Mutating a minibinder against isoprenylcysteine carboxyl methyltransferase

The target was isoprenylcysteine carboxyl methyltransferase from an Acidobacteriota bacterium, or possibly one domain of it: MNSLALCALAFGPMILEARLSARHDAVLRRRGAVEPPGDVYRTMQLCYPGAFLAMIGEGFLRDARVDDAGAIGLALFAAAKMLKYWAMRTLQERWTFRVLVPPGSSRVAGGPYRFMRHPNYAAVLGELAGIALMTHAWIAGPAGIALFAVLIRRRIRVEERALGIELRG

The starting binder was a minibinder of 71 residues: MKKIIKEAMKLEKKANKAEAKVEALEKAGASSKEIKKAKKEYEKVKKKFAKVFFKLMIAIYDQFLHHAFHN

This is the structural model for those sequences.
């Protein structure tokens, strides 16, 4: 297993996404968006790269080998990234790692949002599952996915409440 | 970070080469002594790589957090 290639695959895009998210945060705040209480942003930003590092570390320690499960994992990761970038392109400057809903916002219904409420979070779970398969991470994979299922559920509640307030106004 | 990445790449290449040598000796039906010696060399290089690799992983993690928490 090429551990450095896995790091580049997981973290290269992730750092670029974080830079773009920070830029979009500034735009949304200028539009009057404020962060709602109870958001799990800090926990998610610690755990997202942490889960990938844990999986890659587990794969390294197990001497994980390239196999058919790894090929499926790569395909899943790529498909998840494509879904994420489709969602990001649809949301444009509204896409961010944070919960920031400007006054007067409406629900986005274009692109992948035509088919699901939260394609961006489905993409995150797909990324985690893809890397877990590539690394044969039998501990860090299930643990990370379970953790993110919980965090995403909490994140969605915060987002839907914030959007519901703006739709009622 | 460029210097750490270069060292990590060098050590990963060495580790892969040492692993390939173990596999080649196993396929050729080499003696247990030859295989054990090659496995020891692989583990030695893998330990060296592991130290640099985990240091690099921490640096990458810190860089991500910098962009996530410092506007």
């Amino acid at each position: 297993m090429n551990s450095l290639a896995l790091c580049a695959l997981a973290f290269g895009p992730m750092i670029l996404e974080a830079r773009l998210s920070a830029r979009h945060d500034a735009v949304l705040r200028r539009r009057g968006a404020v962060e709602p209480p109870g958001d799990v942003y800090r926990t998610m930003q610690l755990c997202y790269p942490g889960a990938f590092l844990a999986m890659i570390g587990e794969g390294f320690l197990r001497d994980a080998r390239v196999d058919d499960a790894g090929a499926i994992g790569l395909a899943l990761f790529a498909a998840a990234k494509m879904l994420k970038y489709w969602a990001m392109r649809t949301l444009q400057e509204r896409w961010t790692f944070r919960v920031l809903v400007p006054p007067g916002s409406s629900r986005v219904a274009g692109g992948p949002y035509r088919f699901m409420r939260h394609p961006n979070y489905a993409a995150v779970l797909g990324e985690l599952a893809g890397i877990a398969l590539m690394t044969h991470a039998w501990i860090a994979g299930p643990a990370g996915i379970a953790l993110f299922a919980v965090l995403i559920r909490r994140r969605i509640r915060v987002e839907e409440r914030a959007l519901g307030i703006e739709l009622r106004g | 970070m460029k210097k750490i990445i270069k060292e990590a790449m060098k050590l990963e290449k060495k580790a892969n080469k040492a692993e390939a040598k173990v596999e080649a000796l196993e396929k050729a039906g080499a003696s247990s002594k030859e295989i054990k010696k090659a496995k020891k060399e692989y583990e030695k290089v893998k330990k060296k790589f592991a130290k640099v690799f985990f240091k690099l992983m921490i640096a990458i993690y810190d860089q991500f957090l910098h962009h996530a928490f410092h506007n």

The site was mostly helical and hydrophobic. At one end lay target S3, L4 and F60, along with the charged loop residues D63 and R65. Target C7, F11, L53 and I56 lined the middle, and M14, I15, A18, Q45 and P49 lay toward the far end. The binder laid its second helix along this surface, while its first helix reached the target's N-terminus and R65.

All structures and binding effects here were computed, and none was measured. Each trial mutated the running best and was compared with it.

Trial 1 made E19D in the binder's first helix, which was computed to be favorable. The glutamate had formed a salt bridge with target R65 while sitting near the like charge of target D63. Aspartate, one methylene shorter, kept the bridge without that close approach. Reduced repulsion may have helped in this background, though the benefit could depend on neighboring residues. D19 was carried forward.

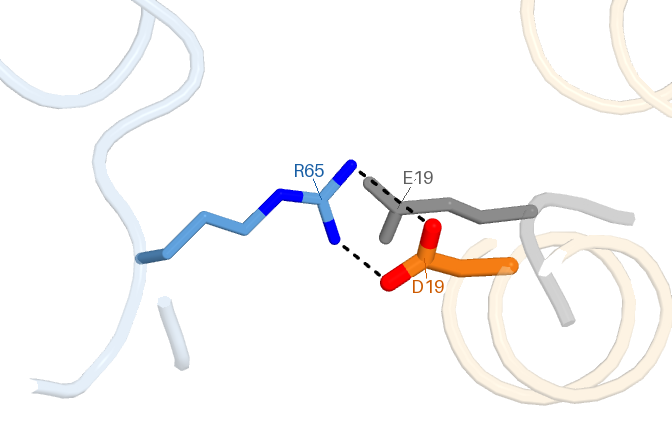
E19D is shown beside target R65, with the old side chain gray, the new one orange and the target blue. Each close-up shows one of several predicted models, with close polar atoms joined by dashes; the text goes by what most predictions agree on, which may be fewer bonds.

Trial 2, H67Y near the end of the second helix, was computed to be neutral. In the running best, the histidine only grazed target I15, whereas tyrosine lay against target I15, A18 and R19. The added contact brought no clear predicted gain, and H67 stayed.

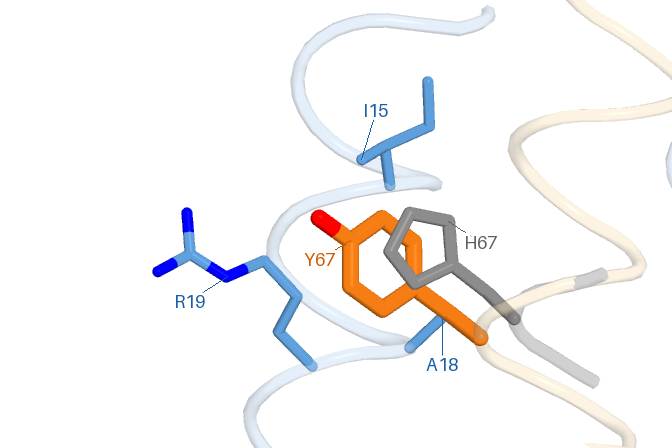
H67Y is shown with target I15, A18 and R19.

Trial 3 tried H67W at the same position, and the computed effect was favorable. The indole rested on target A18 and A22, whose small side chains leave room for a broad ring. Among nearby shifts, the backbone of binder N71 gained a hydrogen bond to target R98, while that of binder A68 lost one to target Y41. Since tyrosine had also added contact, the benefit may have come from tryptophan's particular reach or from these adjustments. W67 joined the running best.

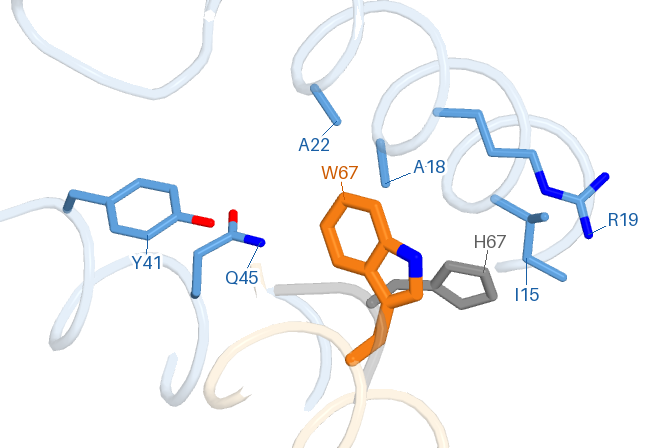
H67W is shown among target I15, A18, R19, A22, Y41 and Q45.

In trial 4, N71F at the binder's C-terminus was computed to be unfavorable. The backbone hydrogen bond from N71 to target R98 disappeared, and the phenylalanine merely brushed that arginine. A hydrophobic ring with little to cover was probably a poor exchange for a polar terminal residue. N71 was retained.

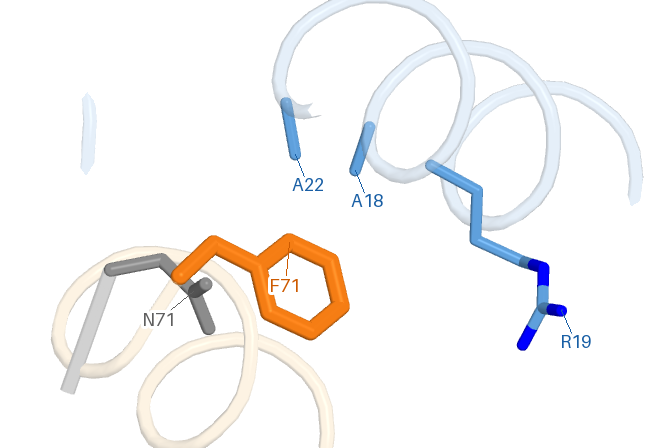
N71F is shown with target A18, R19 and A22.

Trial 5 combined Y42F/F64D in the second helix and was computed to be strongly unfavorable. No reliable binding arrangement emerged. Binder Y42 had hydrogen-bonded to target D63 and now lacked its hydroxyl. Binder F64 had nestled among target F11, M14 and P49, nonpolar surroundings in which a carboxylate would shed water without finding a partner. Either change could have been responsible, and neither was kept.

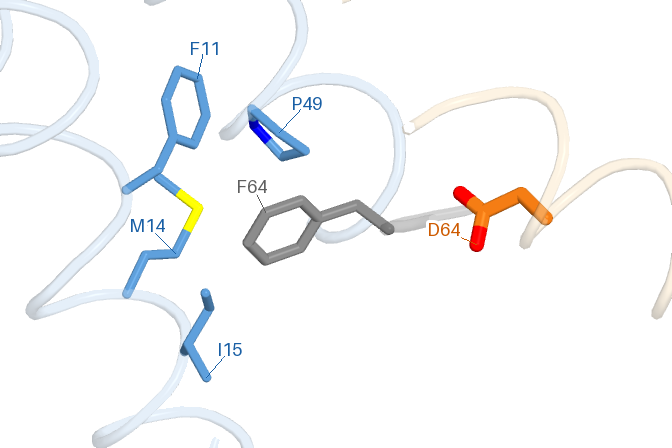
F64D is overlaid on the earlier design's pose, with target F11, M14, I15 and P49.

Trial 6 paired K46Y/A50G, a turn apart in the second helix, with a favorable computed result. The lysine had lain against target F60 and formed a salt bridge with target D63. Tyrosine gave up the charge but contacted both residues and hydrogen-bonded to the F60 backbone. Glycine lost most of alanine's contact with target F60. The new ring may have fitted this edge of the site better, perhaps with room supplied by glycine, but their contributions were not separated. Both were carried forward.

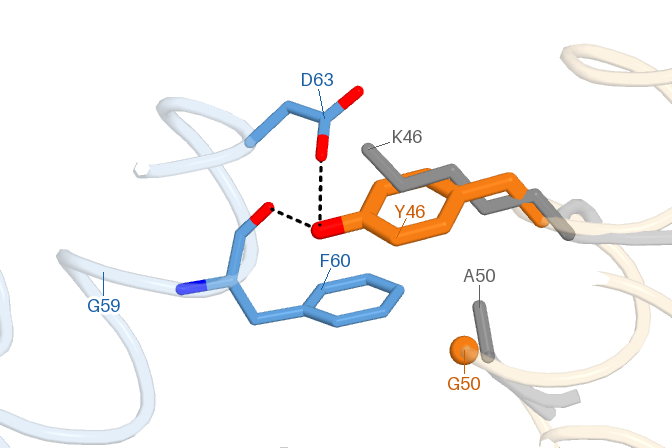
K46Y/A50G is shown with target G59, F60 and D63.

Trial 7 made Y42V, computed to be strongly unfavorable. The tyrosine had both leaned on target D63 and hydrogen-bonded to it, and with valine the binder could not be placed reliably. Valine is short, has no polar group and is less at home in a helix. The result suggested that reaching D63 from this position mattered greatly, and Y42 remained.

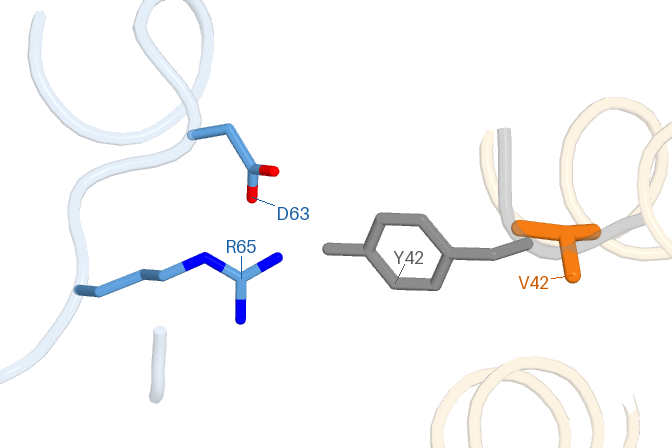
Y42V is shown near target D63 and R65.

In trial 8, F64Y made little computed difference. The phenylalanine had contacted target F11, M14, I15 and P49. Tyrosine kept M14 and P49, traded the others for target A18 and Q45, and hydrogen-bonded to Q45. The pocket apparently tolerated a hydroxyl that could find a polar partner, without rewarding it. The running best kept F64.

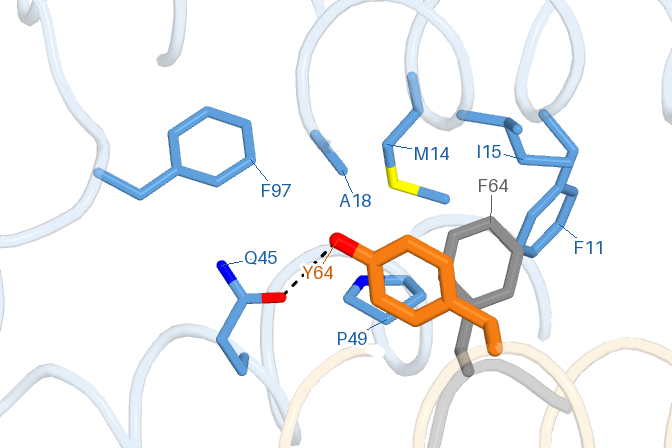
F64Y is shown among target F11, M14, I15, A18, Q45, P49 and F97.

Trial 9 changed both helices with E12S/F53Y, and the pair was computed to be strongly unfavorable. Binder E12 had hydrogen-bonded to the backbone of target S3 and L4, while binder F53 had sat among target S3, L4, C7, I56 and F60. The variant had no dependable placement. Serine may have been too short for those bonds, or the tyrosine hydroxyl may have been unwelcome in a largely nonpolar space. Both mutations were dropped.

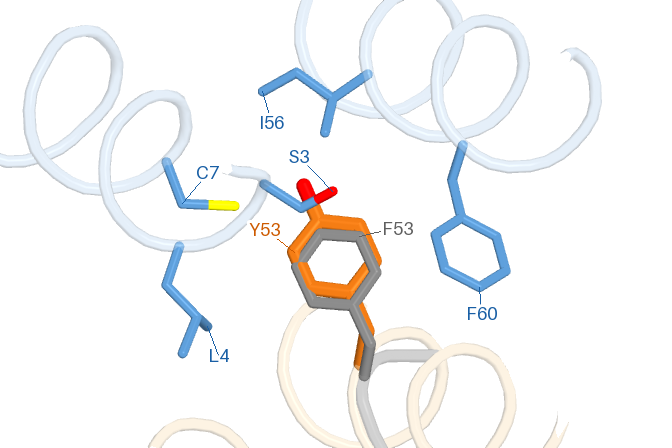
F53Y is overlaid on the earlier design's pose, with target S3, L4, C7, I56 and F60.

For trial 10, A8R/Y42R, the computed effect was strongly unfavorable. Binder A8 had fitted against target L4, and binder Y42 against target D63, but the mutant gave no trustworthy complex. Arginine at position 8 might have crowded a close hydrophobic contact. At position 42 it could in principle pair with D63, but might also repel target R65. The cause stayed unresolved, and the pair was discarded.

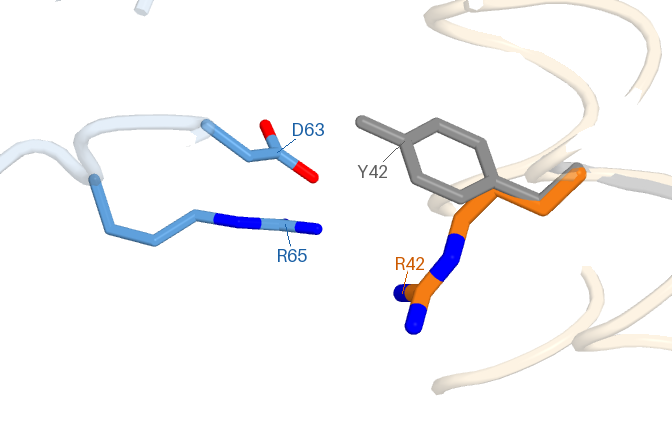
Y42R is overlaid on the earlier design's pose, near target D63 and R65.

Trial 11 placed M57V midway along the interface and was computed to be unfavorable. Methionine had reached target L53 and G57, whereas valine touched only L53. A target glycine leaves a hollow that a long, flexible side chain can enter, and the short, branched valine probably could not fill it. M57 stayed.

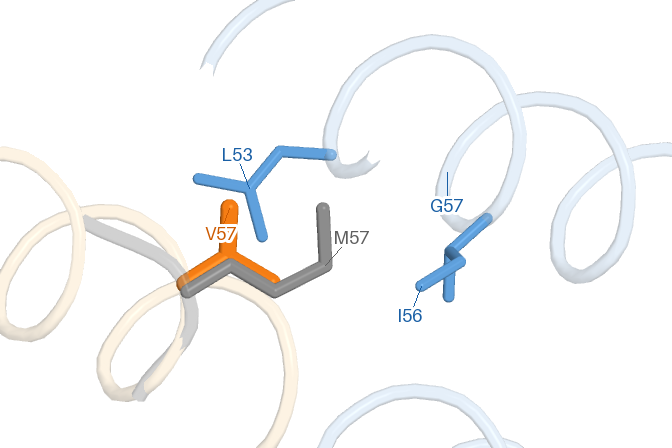
M57V is shown with target L53, I56 and G57.

Trial 12, N16I in the first helix, was computed to be neutral. Both the asparagine and the isoleucine only skimmed target N2. Extra hydrophobicity presumably had little to offer where so little surface was buried, and the running best was unchanged.

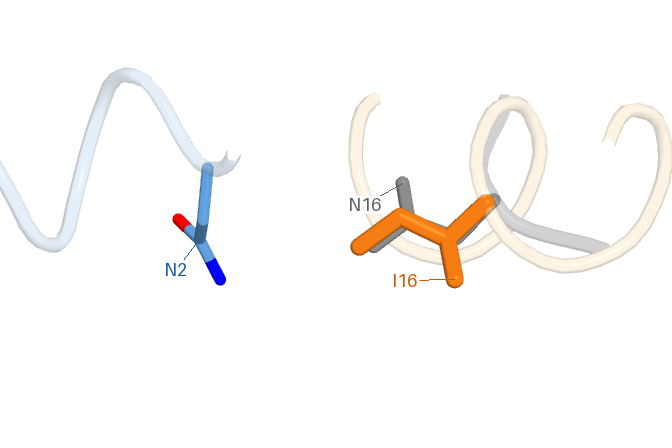
N16I is shown beside target N2.

Trial 13 made I60L in the second helix, with no appreciable computed effect. Isoleucine had rested on target F11, while leucine found no consistent partner. Nearby, binder M57 gained target C7 and I56, and binder F64 exchanged target F11 and I15 for A18. These gains and losses may have roughly cancelled, and the mutation was not adopted.

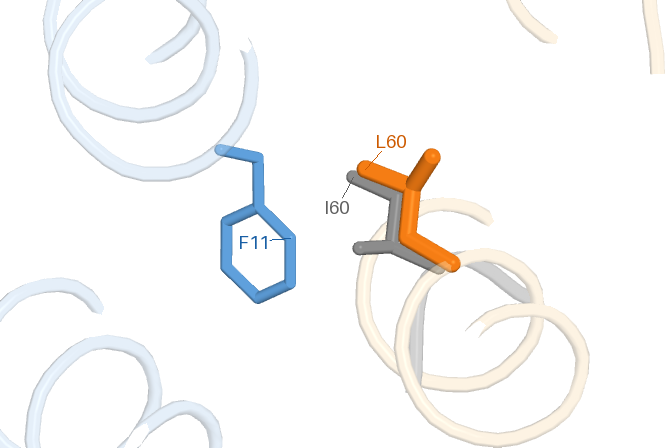
I60L is shown beside target F11.

In trial 14, Y42K was computed to be unfavorable. Lysine replaced tyrosine's hydrogen bond and packing at target D63 with a salt bridge, but brought its positive charge near target R65. Binder Y46 also lost its hydrogen bond to the backbone of target F60. With opposite target charges so close together, a neutral hydrogen-bond donor seemed to suit this spot better than a charged one. Y42 was retained.

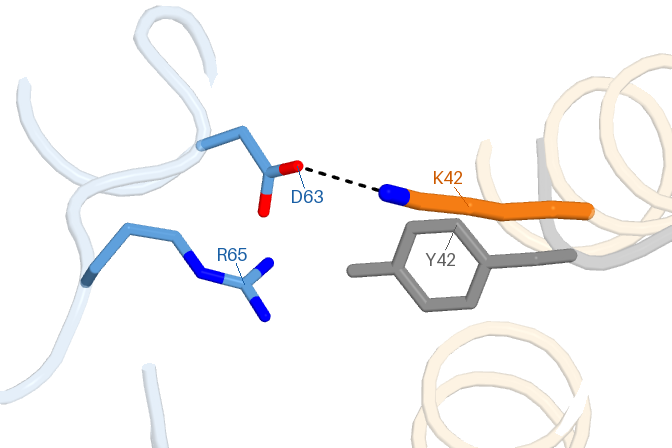
Y42K is shown with target D63 and R65.

Trial 15 introduced Y61K/A68E into the second helix, a combination computed to be strongly unfavorable. Binder Y61 had covered target P49, G50 and L53 and hydrogen-bonded to the backbone of target L46. Binder A68 had sat against target Q45, with its backbone bonded to target R42. No credible complex was obtained for the variant. Replacing a ring with a charge over nonpolar surface was a plausible cause, though the larger glutamate could also have interfered. Neither was kept.

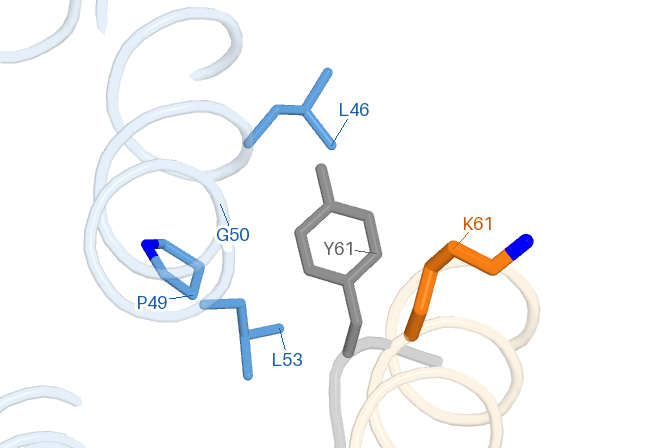
Y61K is overlaid on the earlier design's pose, with target L46, P49, G50 and L53.

Trial 16 combined F53L/I60L and was computed to be favorable. At binder position 53, leucine kept target S3 and F60 but gave up the ring's contacts with target L4, C7 and I56. At position 60, leucine held target F11 and added I15. Between them, binder M57 gained target C7, F11 and I56, while binder F54 withdrew from target G57 and F60. The middle of the interface thus seemed to repack as a unit. Because I60L alone had been neutral, the gain probably needed F53L, either by itself or in cooperation. Both entered the running best.

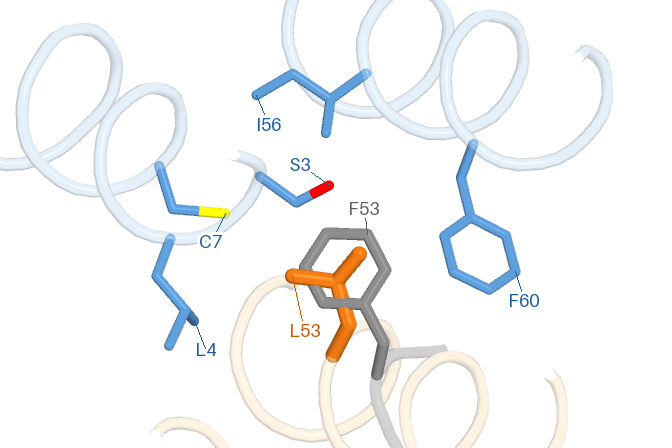
F53L is shown among target S3, L4, C7, I56 and F60.

Trial 17 made the reversion D19E, which was computed to be neutral. The salt bridge to target R65 persisted, and the longer side chain again approached target D63. That approach carried no evident cost now, so the advantage of aspartate in trial 1 apparently depended on context, in a way these contacts did not explain. D19 stayed.

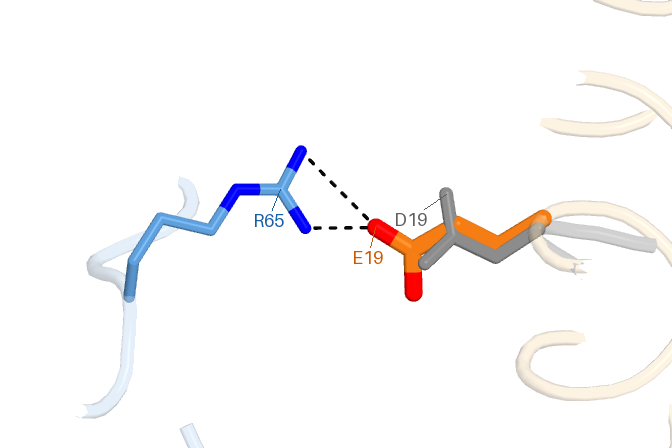
D19E is shown beside target R65.

Trial 18 tested E12S alone, and the computed result was strongly unfavorable. Glutamate had touched target L4 and hydrogen-bonded to the backbone of target S3 and L4. With serine, the binder's position became uncertain. Backbone NH groups at the start of a helix lack partners within it, so a carboxylate can cap them well, and serine probably lacked the reach and charge to do so. This mutation could by itself account for trial 9, leaving the effect of F53Y unknown. E12 was retained.

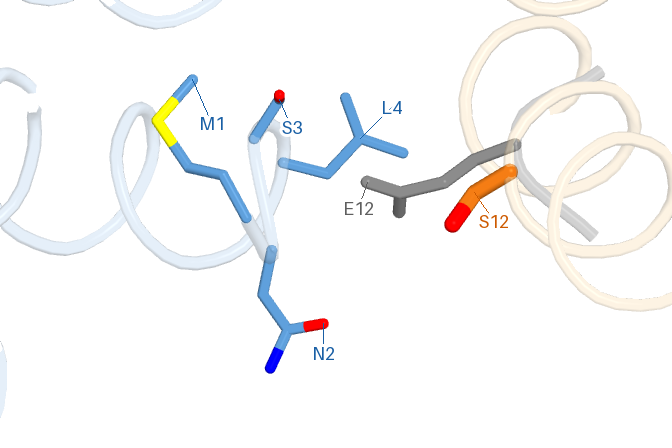
E12S is overlaid on the earlier design's pose, with target M1, N2, S3 and L4.

Trial 19, Y42V/F64L, was computed to be strongly unfavorable. Binder Y42 had engaged target D63, and binder F64 had filled a pocket of target M14, I15, A18, Q45, Y48, P49 and F97. The mutant could not be positioned with confidence. Leucine might have underfilled the pocket, but Y42V alone had been similarly damaging, so no separate cost could be assigned to F64L. Both were rejected.

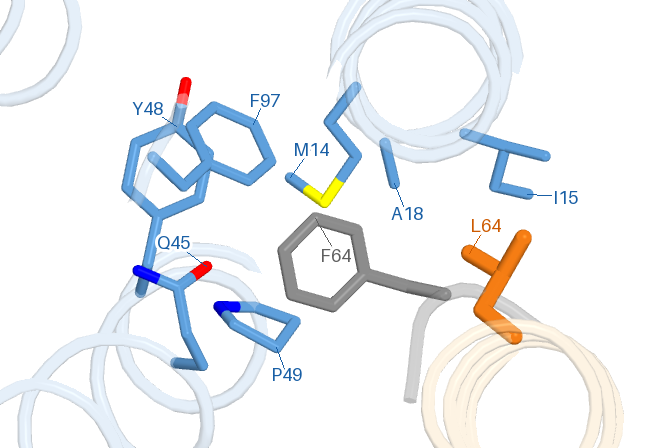
F64L is overlaid on the earlier design's pose, among target M14, I15, A18, Q45, Y48, P49 and F97.

The overall best design came from trial 16 and carried E19D/K46Y/A50G/F53L/I60L/H67W. It was computed to be far more favorable than the start, with a confidently predicted interface.

Its sequence was: MKKIIKEAMKLEKKANKADAKVEALEKAGASSKEIKKAKKEYEKVYKKFGKVLFKLMIALYDQFLHWAFHN

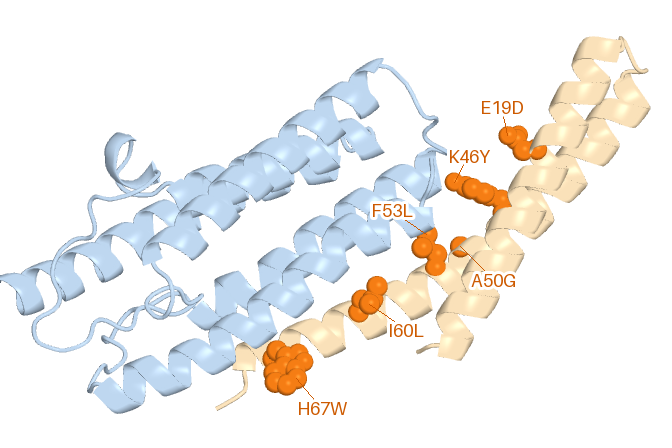
The whole final complex is shown with the target pale blue, the binder pale orange and the side chains that differ from the start as orange spheres.

Against this target, the predictions favored a long hydrophobic helical face with specific polar anchors at one end. The clearest anchors were binder E12, capping the target backbone at S3 and L4, and binder Y42, offering a ring and a neutral hydroxyl to target D63. Binder Y46, introduced together with G50, suited target F60 and D63. Either acidic residue at binder position 19 served target R65 in the final background.

Along the hydrophobic face, the predictions favored a long, flexible methionine at binder position 57, flanked by leucines at 53 and 60, and a tryptophan at 67 over target A18. Position 64 accepted either phenylalanine or tyrosine, and Y61 appeared worth preserving over target P49 and G50, although it was changed only in a pair. The predictions argued against shortening binder residues 12, 42 or 57, putting a positive charge at 42, or placing phenylalanine at 71. With less certainty, since the evidence came from paired mutations, they also argued against charges in place of the rings at 61 and 64.